# Designing a minibinder against a PqqD family protein

This site asks a binder to do several kinds of chemistry at once: pair with the exposed backbone of a strand, cover nonpolar side chains on the neighbouring helices, and fit a sheet face where aromatic and polar groups lie side by side. The target is an HPr-rel-A system PqqD family protein from Bacteroidota, possibly a single domain of it, and the binder has 80 residues.

Target sequence: MRIKPTIAINDNGFLFDPNTGESYTTNPVGREIVFHLKNGMQENEIKEEIRARYDVEEITLEKNMIDFFAMLKHYNLSEEKDK

Starting binder: NNDDAFFQFLPFNKLVRKMLAMLYKEGLYDQFFRVYALPEGRKIIEKVNAAKSKEEAKKYLREAAKVGGKEAFEFLIKNL

This is the structural model for those sequences.
Amino acid sequence: MRIKPTIAINDNGFLFDPNTGESYTTNPVGREIVFHLKNGMQENEIKEEIRARYDVEEITLEKNMIDFFAMLKHYNLSEEKDK
Amino acid sequence: NNDDAFFQFLPFNKLVRKMLAMLYKEGLYDQFFRVYALPEGRKIIEKVNAAKSKEEAKKYLREAAKVGGKEAFEFLIKNL
């Protein structure tokens, strides 16, 4: 999964979709996930980065990341990677 | 555990959405959000979002330009 290239992403965690005109904000963890996705990091690598930085249980993080990716898909902000 | 803490829709009106589309085309949208991320800037942009006319919106866009993002907000004032 990756964020669609047309989605504008700001360093403060704001997203803009030019096709719908909608804007979105993220919390600090969501902002990090967005920046890692933008930089092409794989989902398992993002988990490792967040667990290294935050004191969070793996199961909790997995659930939160699943929910986060589902929301990106629901709002049509994401697309499938090749491979 | 607050879903609002992860990902949240921003309720911008039609005029602000048009402004963002204009800024996106010029590569300036980031400057808008850098100002919106500041408490002072957010209050001013909320007034832009509540404005009832382009003239009222431009008044607050001039105020936003003083906080930051001068290139973006002056572009909007000129081309809106």

The binder lays a short strand along target Ser23 to Asn27, while its first two helices cover the sheet around target Phe14 and Phe16. All structures here are computer models, and all binding outcomes are predicted from them rather than measured. Each mutant is made from, and compared with, the current lead, initially the starting binder.

1. The binder's second helix receives methionine in place of Tyr29 and leucine in place of Phe33. Tyr29 touches target Ala8 and Ile9 and hydrogen-bonds to the Ile9 backbone, while Phe33 rests against target Asn10 and Phe14. If both are introduced, binding is predicted to weaken greatly. The mutant has no reliable placement on the target. Losing two rings and a hydrogen bond may loosen this helix's hold, but neither substitution can be blamed alone.

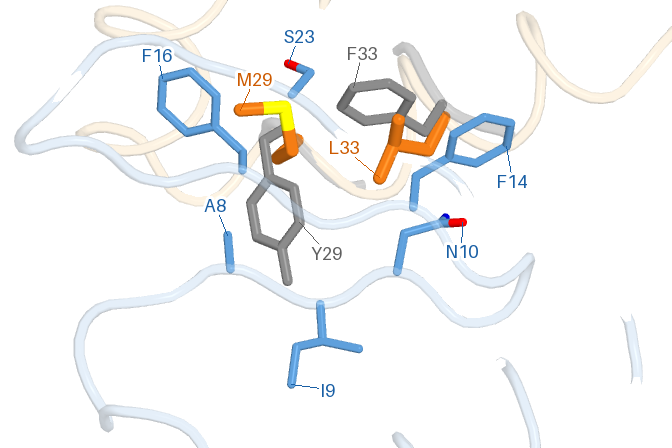
Methionine for Tyr29 and leucine for Phe33, overlaid on the earlier pose near target Ile9, Asn10 and Phe14, with old side chains gray, new ones orange and target residues blue. Each close-up shows one of several predicted models, with close polar atoms joined by dashes; the text follows the consensus of the predictions, so the two can differ.

2. Aspartate goes in place of Tyr24, whose ring extends from the first helix onto target Ala8, Phe16 and Pro18. According to the prediction, this makes the binder much worse at holding the target. No trustworthy bound structure emerges. A short, charged side chain probably cannot cover this nonpolar patch, and burying it would cost favourable interactions with water.

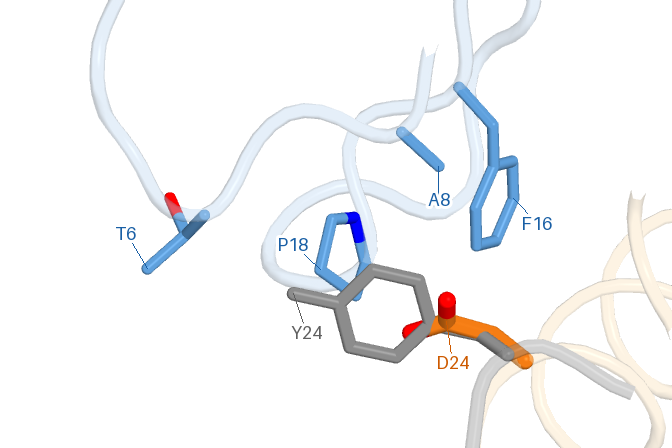
Aspartate in place of Tyr24, beside target Ala8, Phe16 and Pro18.

3. The second helix takes leucine in place of Asp30, which hydrogen-bonds to target Asn10, and tryptophan in place of Tyr36, which lies against target Phe14. When these are applied, modelled contact with the target should weaken. Both new residues touch the same partners, but leucine cannot make the hydrogen bond, and binder Tyr29 loses its bond to target Ile9. These losses may contribute, as may the bulkier ring.

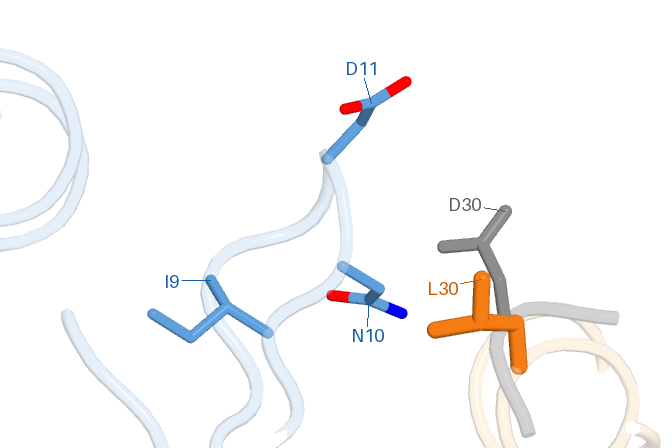
Leucine in place of Asp30, near target Ile9, Asn10 and Asp11.

4. This mutant has phenylalanine in place of Leu20, a first-helix contact with target Phe16, and glutamate in place of Asp30, the partner of target Asn10. The prediction marks it as probably a far worse binder. Its position on the target is uncertain, so contacts offer no explanation. Both side chains grow, and either might crowd the interface.

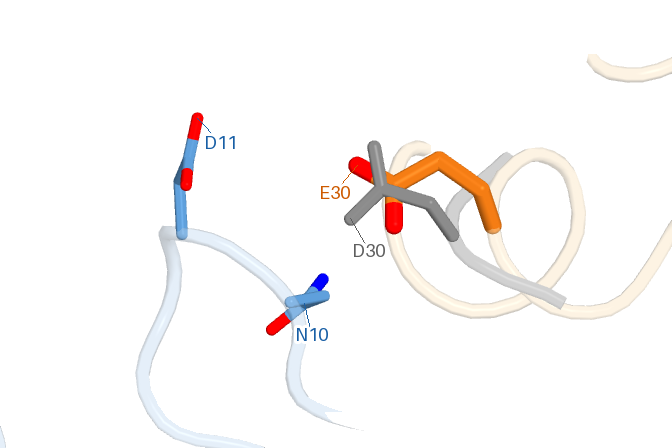
Glutamate in place of Asp30, near target Asn10 and Asp11.

5. Methionine goes in place of Phe6, a loop residue that touches target Asn64 and Phe68 and pairs with the backbone of target Asn27. Once it is introduced, the computed interaction strengthens, and this mutant becomes the current lead. Met6 keeps those contacts and also nestles against target Asn27, Val29, Gly30 and Ile33. A flexible nonpolar chain apparently reaches between the target's helices better than a rigid ring.

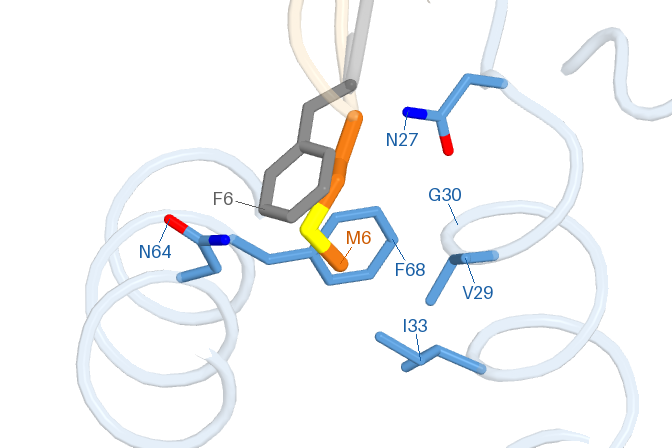
Methionine in place of Phe6, among target Val29, Ile33, Asn64 and Phe68.

6. Arginine goes in place of Tyr36, the second-helix ring against target Phe14. If it is introduced, binding is expected to weaken sharply. Arginine still touches Phe14, and the binder gains contacts with target Thr25 and Asn27, but Met6 leaves target Ile33 and Ala37 leaves target Asn12. A flexible, charged chain is probably a poorer cover for Phe14 than tyrosine.

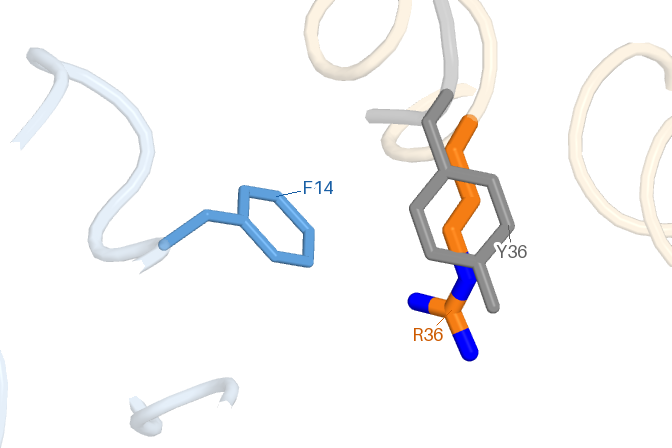
Arginine in place of Tyr36, beside target Phe14.

7. Asparagine goes in place of both Asp4, in the opening loop, and Gln8, in the strand. Their backbones hydrogen-bond to target Asn27 and Thr25, respectively. According to the prediction, the pair makes the binder worse at holding the target. Both bonds survive, so the contacts do not explain the decline.

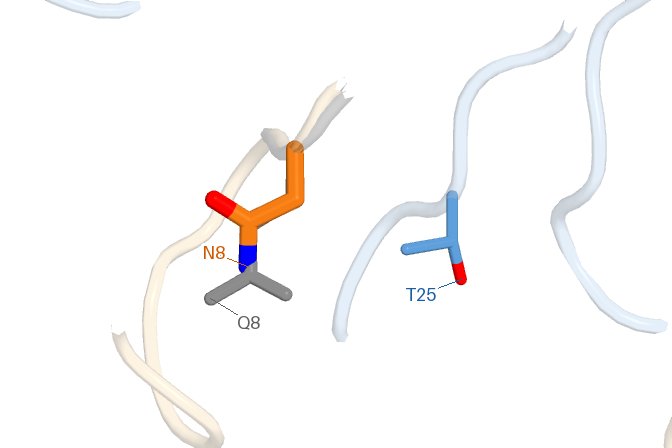
Asparagine in place of Gln8, beside target Thr25.

8. Serine goes in place of Asp3, which only grazes target Asn27, and phenylalanine in place of Leu10. Just past the strand, Leu10 contacts target Phe14, Ser23, Tyr24 and Thr25 and pairs with the Ser23 backbone. When both are applied, predicted binding should weaken greatly. The model finds no convincing complex. Crowding at the well-surrounded position 10 seems the likelier cause, though the pair does not isolate it.

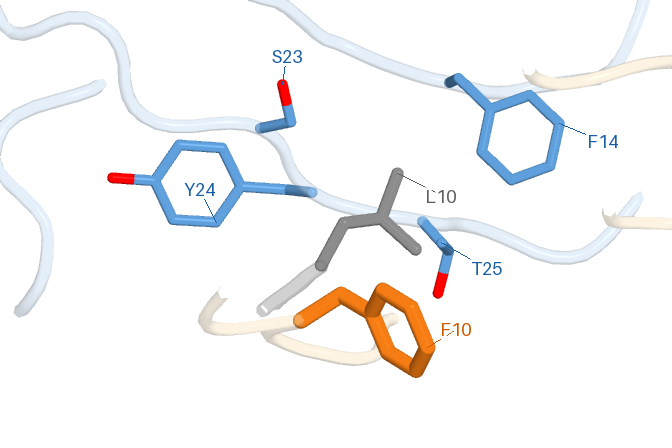
Phenylalanine in place of Leu10, among target Phe14, Ser23, Tyr24 and Thr25.

9. The strand takes leucine in place of Phe7, which contacts target Tyr24, Phe68, Met71, Leu72, Tyr75 and Leu77. The first helix takes lysine in place of Ala21, which scarcely reaches target Phe16. By prediction this is probably a better binder, and both substitutions join Met6 in the current lead. Leu7 retains Phe68, Met71, Leu72 and Tyr75, while Lys21 reaches target Gly21. Leucine may fit the pocket more comfortably, or lysine's added contact may help.

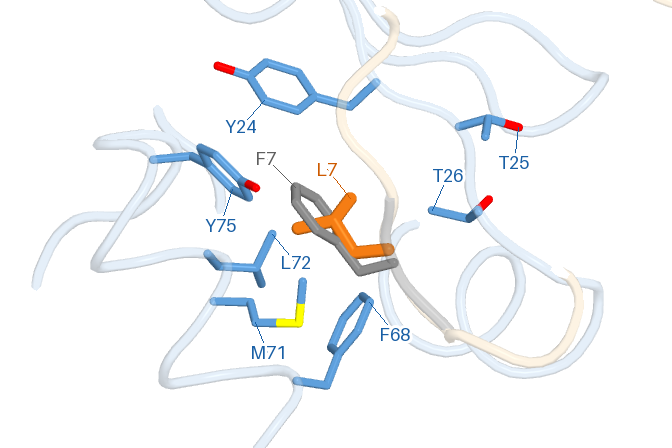
Leucine in place of Phe7, among target Phe68, Met71, Leu72 and Tyr75.

10. Lysine goes in place of Gln8, whose backbone pairs with target Thr25. Once it is introduced, the modelled interaction persists essentially unaltered, and the current lead stays. Lysine makes the same bond, which uses only main-chain atoms and may therefore tolerate another long side chain.

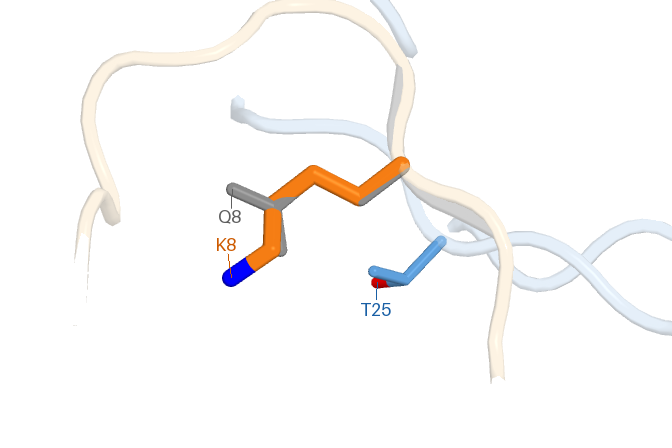
Lysine in place of Gln8, beside target Thr25.

11. Lysine goes in place of Leu7, in the pocket of target Phe68, Met71, Leu72 and Tyr75, and isoleucine in place of binder Tyr24, over target Ala8, Phe16 and Pro18. If both are introduced, predicted binding will weaken severely. No dependable pose results. Burying a charge and exchanging a broad ring for a shorter, branched chain could each be costly.

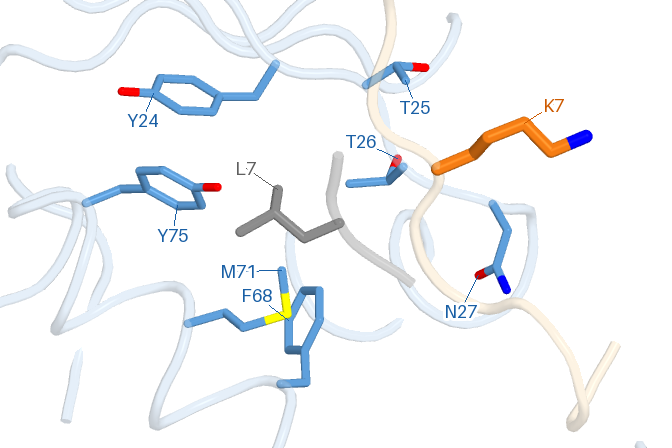
Lysine in place of Leu7, overlaid on the earlier pose near target Phe68, Met71 and Tyr75.

12. Serine goes in place of Asp4, whose backbone bonds to target Asn27, and leucine in place of Phe9, a strand residue against target Glu22, Tyr24 and Tyr75. According to the prediction, the binder is no better or worse at holding the target. Both positions keep their partners, while Leu7 adds contact with target Tyr24 and Arg17 with target Glu22. Position 9 seems not to need a ring.

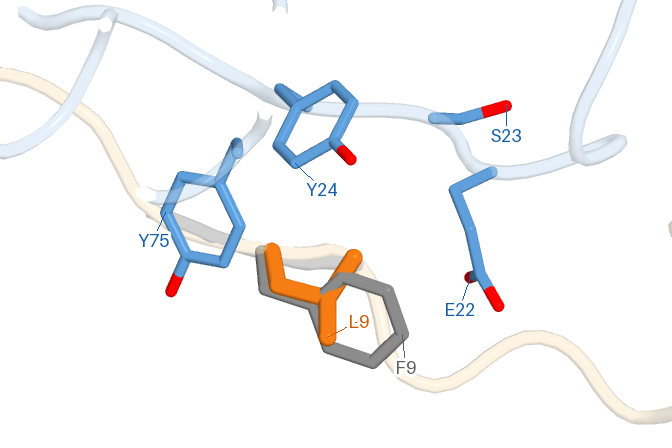
Leucine in place of Phe9, near target Glu22, Tyr24 and Tyr75.

13. Asparagine goes in place of Phe9, against target Glu22, Tyr24 and Tyr75, and threonine in place of Asp30, bonded to target Asn10. When these are applied, computed binding should persist about unchanged. Asn9 still touches both tyrosines and hydrogen-bonds to target Glu22 and the Ser23 backbone, whereas Thr30 makes no lasting contact. The new bonds may offset the lost one, or neither change may matter much.

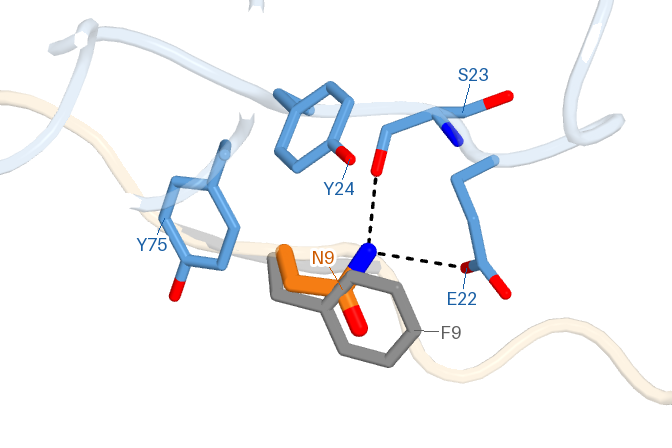
Asparagine in place of Phe9, near target Glu22, Ser23, Tyr24 and Tyr75.

14. The second helix takes leucine in place of Tyr29, which touches target Ala8 and bonds to the Ile9 backbone, and aspartate in place of Arg34, which only brushes target Asn10 and Asn12. The prediction marks this as probably a better binder, and both substitutions enter the current lead. Leu29 and binder Phe33 now meet target Phe16, while Asp34 hydrogen-bonds to both asparagines. Either gain could be responsible. Tyr29 is dispensable here, which hints that losing Phe33 matters in mutant 1.

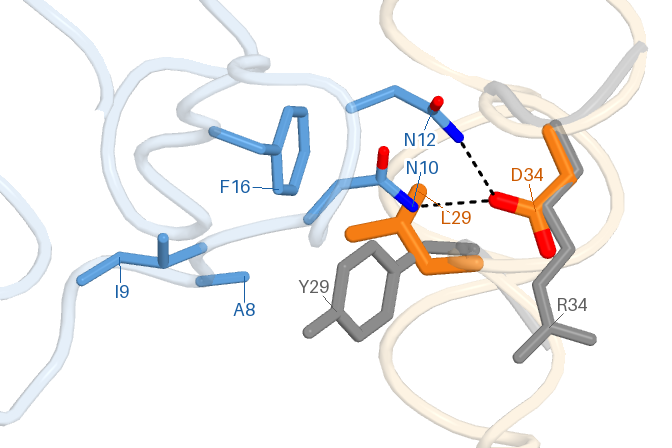
Leucine for Tyr29 and aspartate for Arg34, near target Asn10, Asn12 and Phe16.

15. Arginine goes in place of Gln8, the backbone partner of target Thr25. Once it is introduced, the predicted interaction stays much as it is. Arginine keeps the bond and also leans on Thr25, an added contact that seems to be worth little.

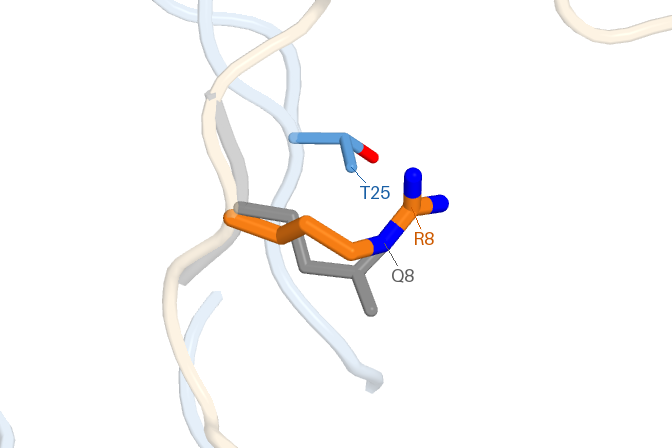
Arginine in place of Gln8, beside target Thr25.

16. Serine goes in place of Ala5, a loop residue in slight contact with target Asn27. If it is introduced, binding is expected to stay about the same. Serine only skims target Asn27 and Met71, probably too peripherally to matter. Binder Tyr24 gains a hydrogen bond to the target Thr6 backbone without evident benefit.

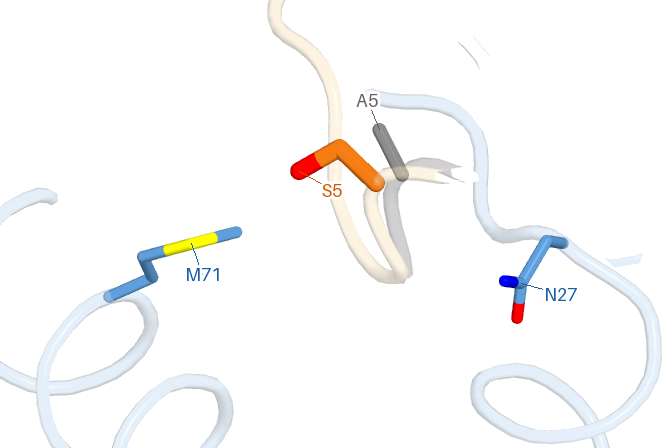
Serine in place of Ala5, near target Asn27 and Met71.

17. Proline goes in place of Phe9, against target Glu22, Tyr24 and Tyr75, and isoleucine in place of Lys21, against target Gly21. According to the prediction, the binder holds the target about equally well. Pro9 keeps both tyrosines, Ile21 keeps Gly21, and Leu7 and Gln8 add contacts with target Tyr24 and Thr25, respectively. Proline lacks a backbone NH, but is probably tolerated because its neighbours supply the strand pairing.

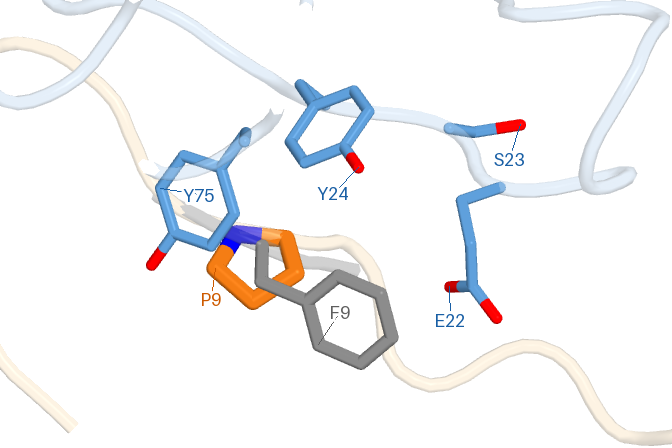
Proline in place of Phe9, near target Glu22, Tyr24 and Tyr75.

18. Tyrosine goes in place of Met6, which contacts target Asn27, Val29, Ile33, Asn64 and Phe68, and glutamine in place of Leu20, against target Phe16. When both are applied, modelled binding should remain about level. Tyr6 shifts to touch target Thr26 and Asn27, bonding to them through its backbone, while Asp4 and Ala5 take up contacts around target Asn64 and Val29. Gln20 keeps Phe16 and hydrogen-bonds to target Ser23. These adjustments may compensate for losing methionine.

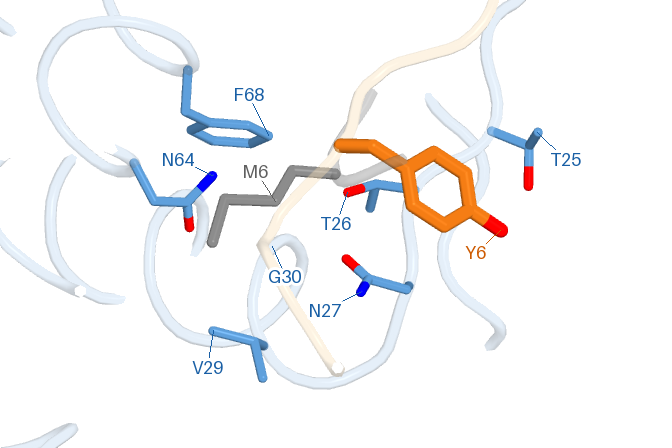
Tyrosine in place of Met6, near target Thr26, Asn27, Val29 and Asn64.

19. Serine goes in place of Lys21, the first-helix residue resting on target Gly21. By prediction this is probably a neutral change. Serine hardly reaches target Phe16 and Gly21, and binder Phe33 loses contact with target Ser23. Lysine therefore seems to add little, pointing to Leu7 as the likelier source of the gain in mutant 9.

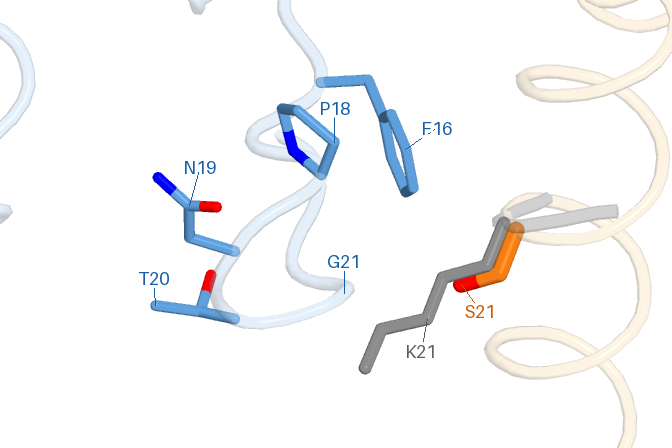
Serine in place of Lys21, near target Phe16 and Gly21.

The best design overall is mutant 14, which carries methionine in place of Phe6, leucine in place of Phe7, lysine in place of Ala21, leucine in place of Tyr29 and aspartate in place of Arg34. Its interface is modelled with confidence, and it is predicted to bind far better than the starting binder.

Final binder: NNDDAMLQFLPFNKLVRKMLKMLYKEGLLDQFFDVYALPEGRKIIEKVNAAKSKEEAKKYLREAAKVGGKEAFEFLIKNL

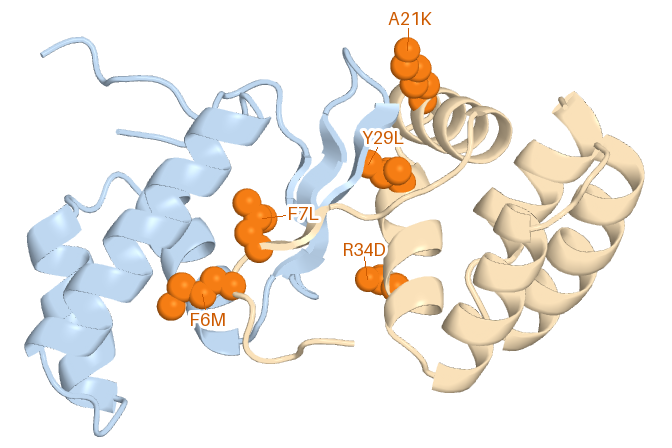
The final complex, with the target pale blue, the binder pale orange and side chains that differ from the start as orange spheres.

## What this target wants from a binder

The predictions favour a backbone that pairs with target Asn27, Thr25 and Ser23 through binder positions 6, 8 and 10. Along this stretch, moderately sized nonpolar side chains fare well: methionine at 6 between the target's helices, leucine at 7 against target Phe68, Met71, Leu72 and Tyr75, and leucine at 10 beside target Phe14.

Across the sheet, they favour tyrosine at binder position 24 over target Ala8, Phe16 and Pro18, with tyrosine at 36 and probably phenylalanine at 33 over target Phe14. Leucine at 29 and aspartate at 34 are favoured as a pair, offering nonpolar contact to target Phe16 and hydrogen bonds to target Asn10 and Asn12. Binder positions 9 and 21 accept varied side chains, and position 8 accepts long polar or positively charged ones.

The clearest things to avoid are aspartate at binder position 24 and arginine at 36, each of which trades a ring for a charge against nonpolar surface. Lysine at 7, phenylalanine at 10 or 20, isoleucine at 24 and leucine at 33 are also suspect, although each appears only alongside a second substitution. Extra contacts alone do not ensure better predicted binding, so judge each side chain by how its shape and polarity suit the surface it covers.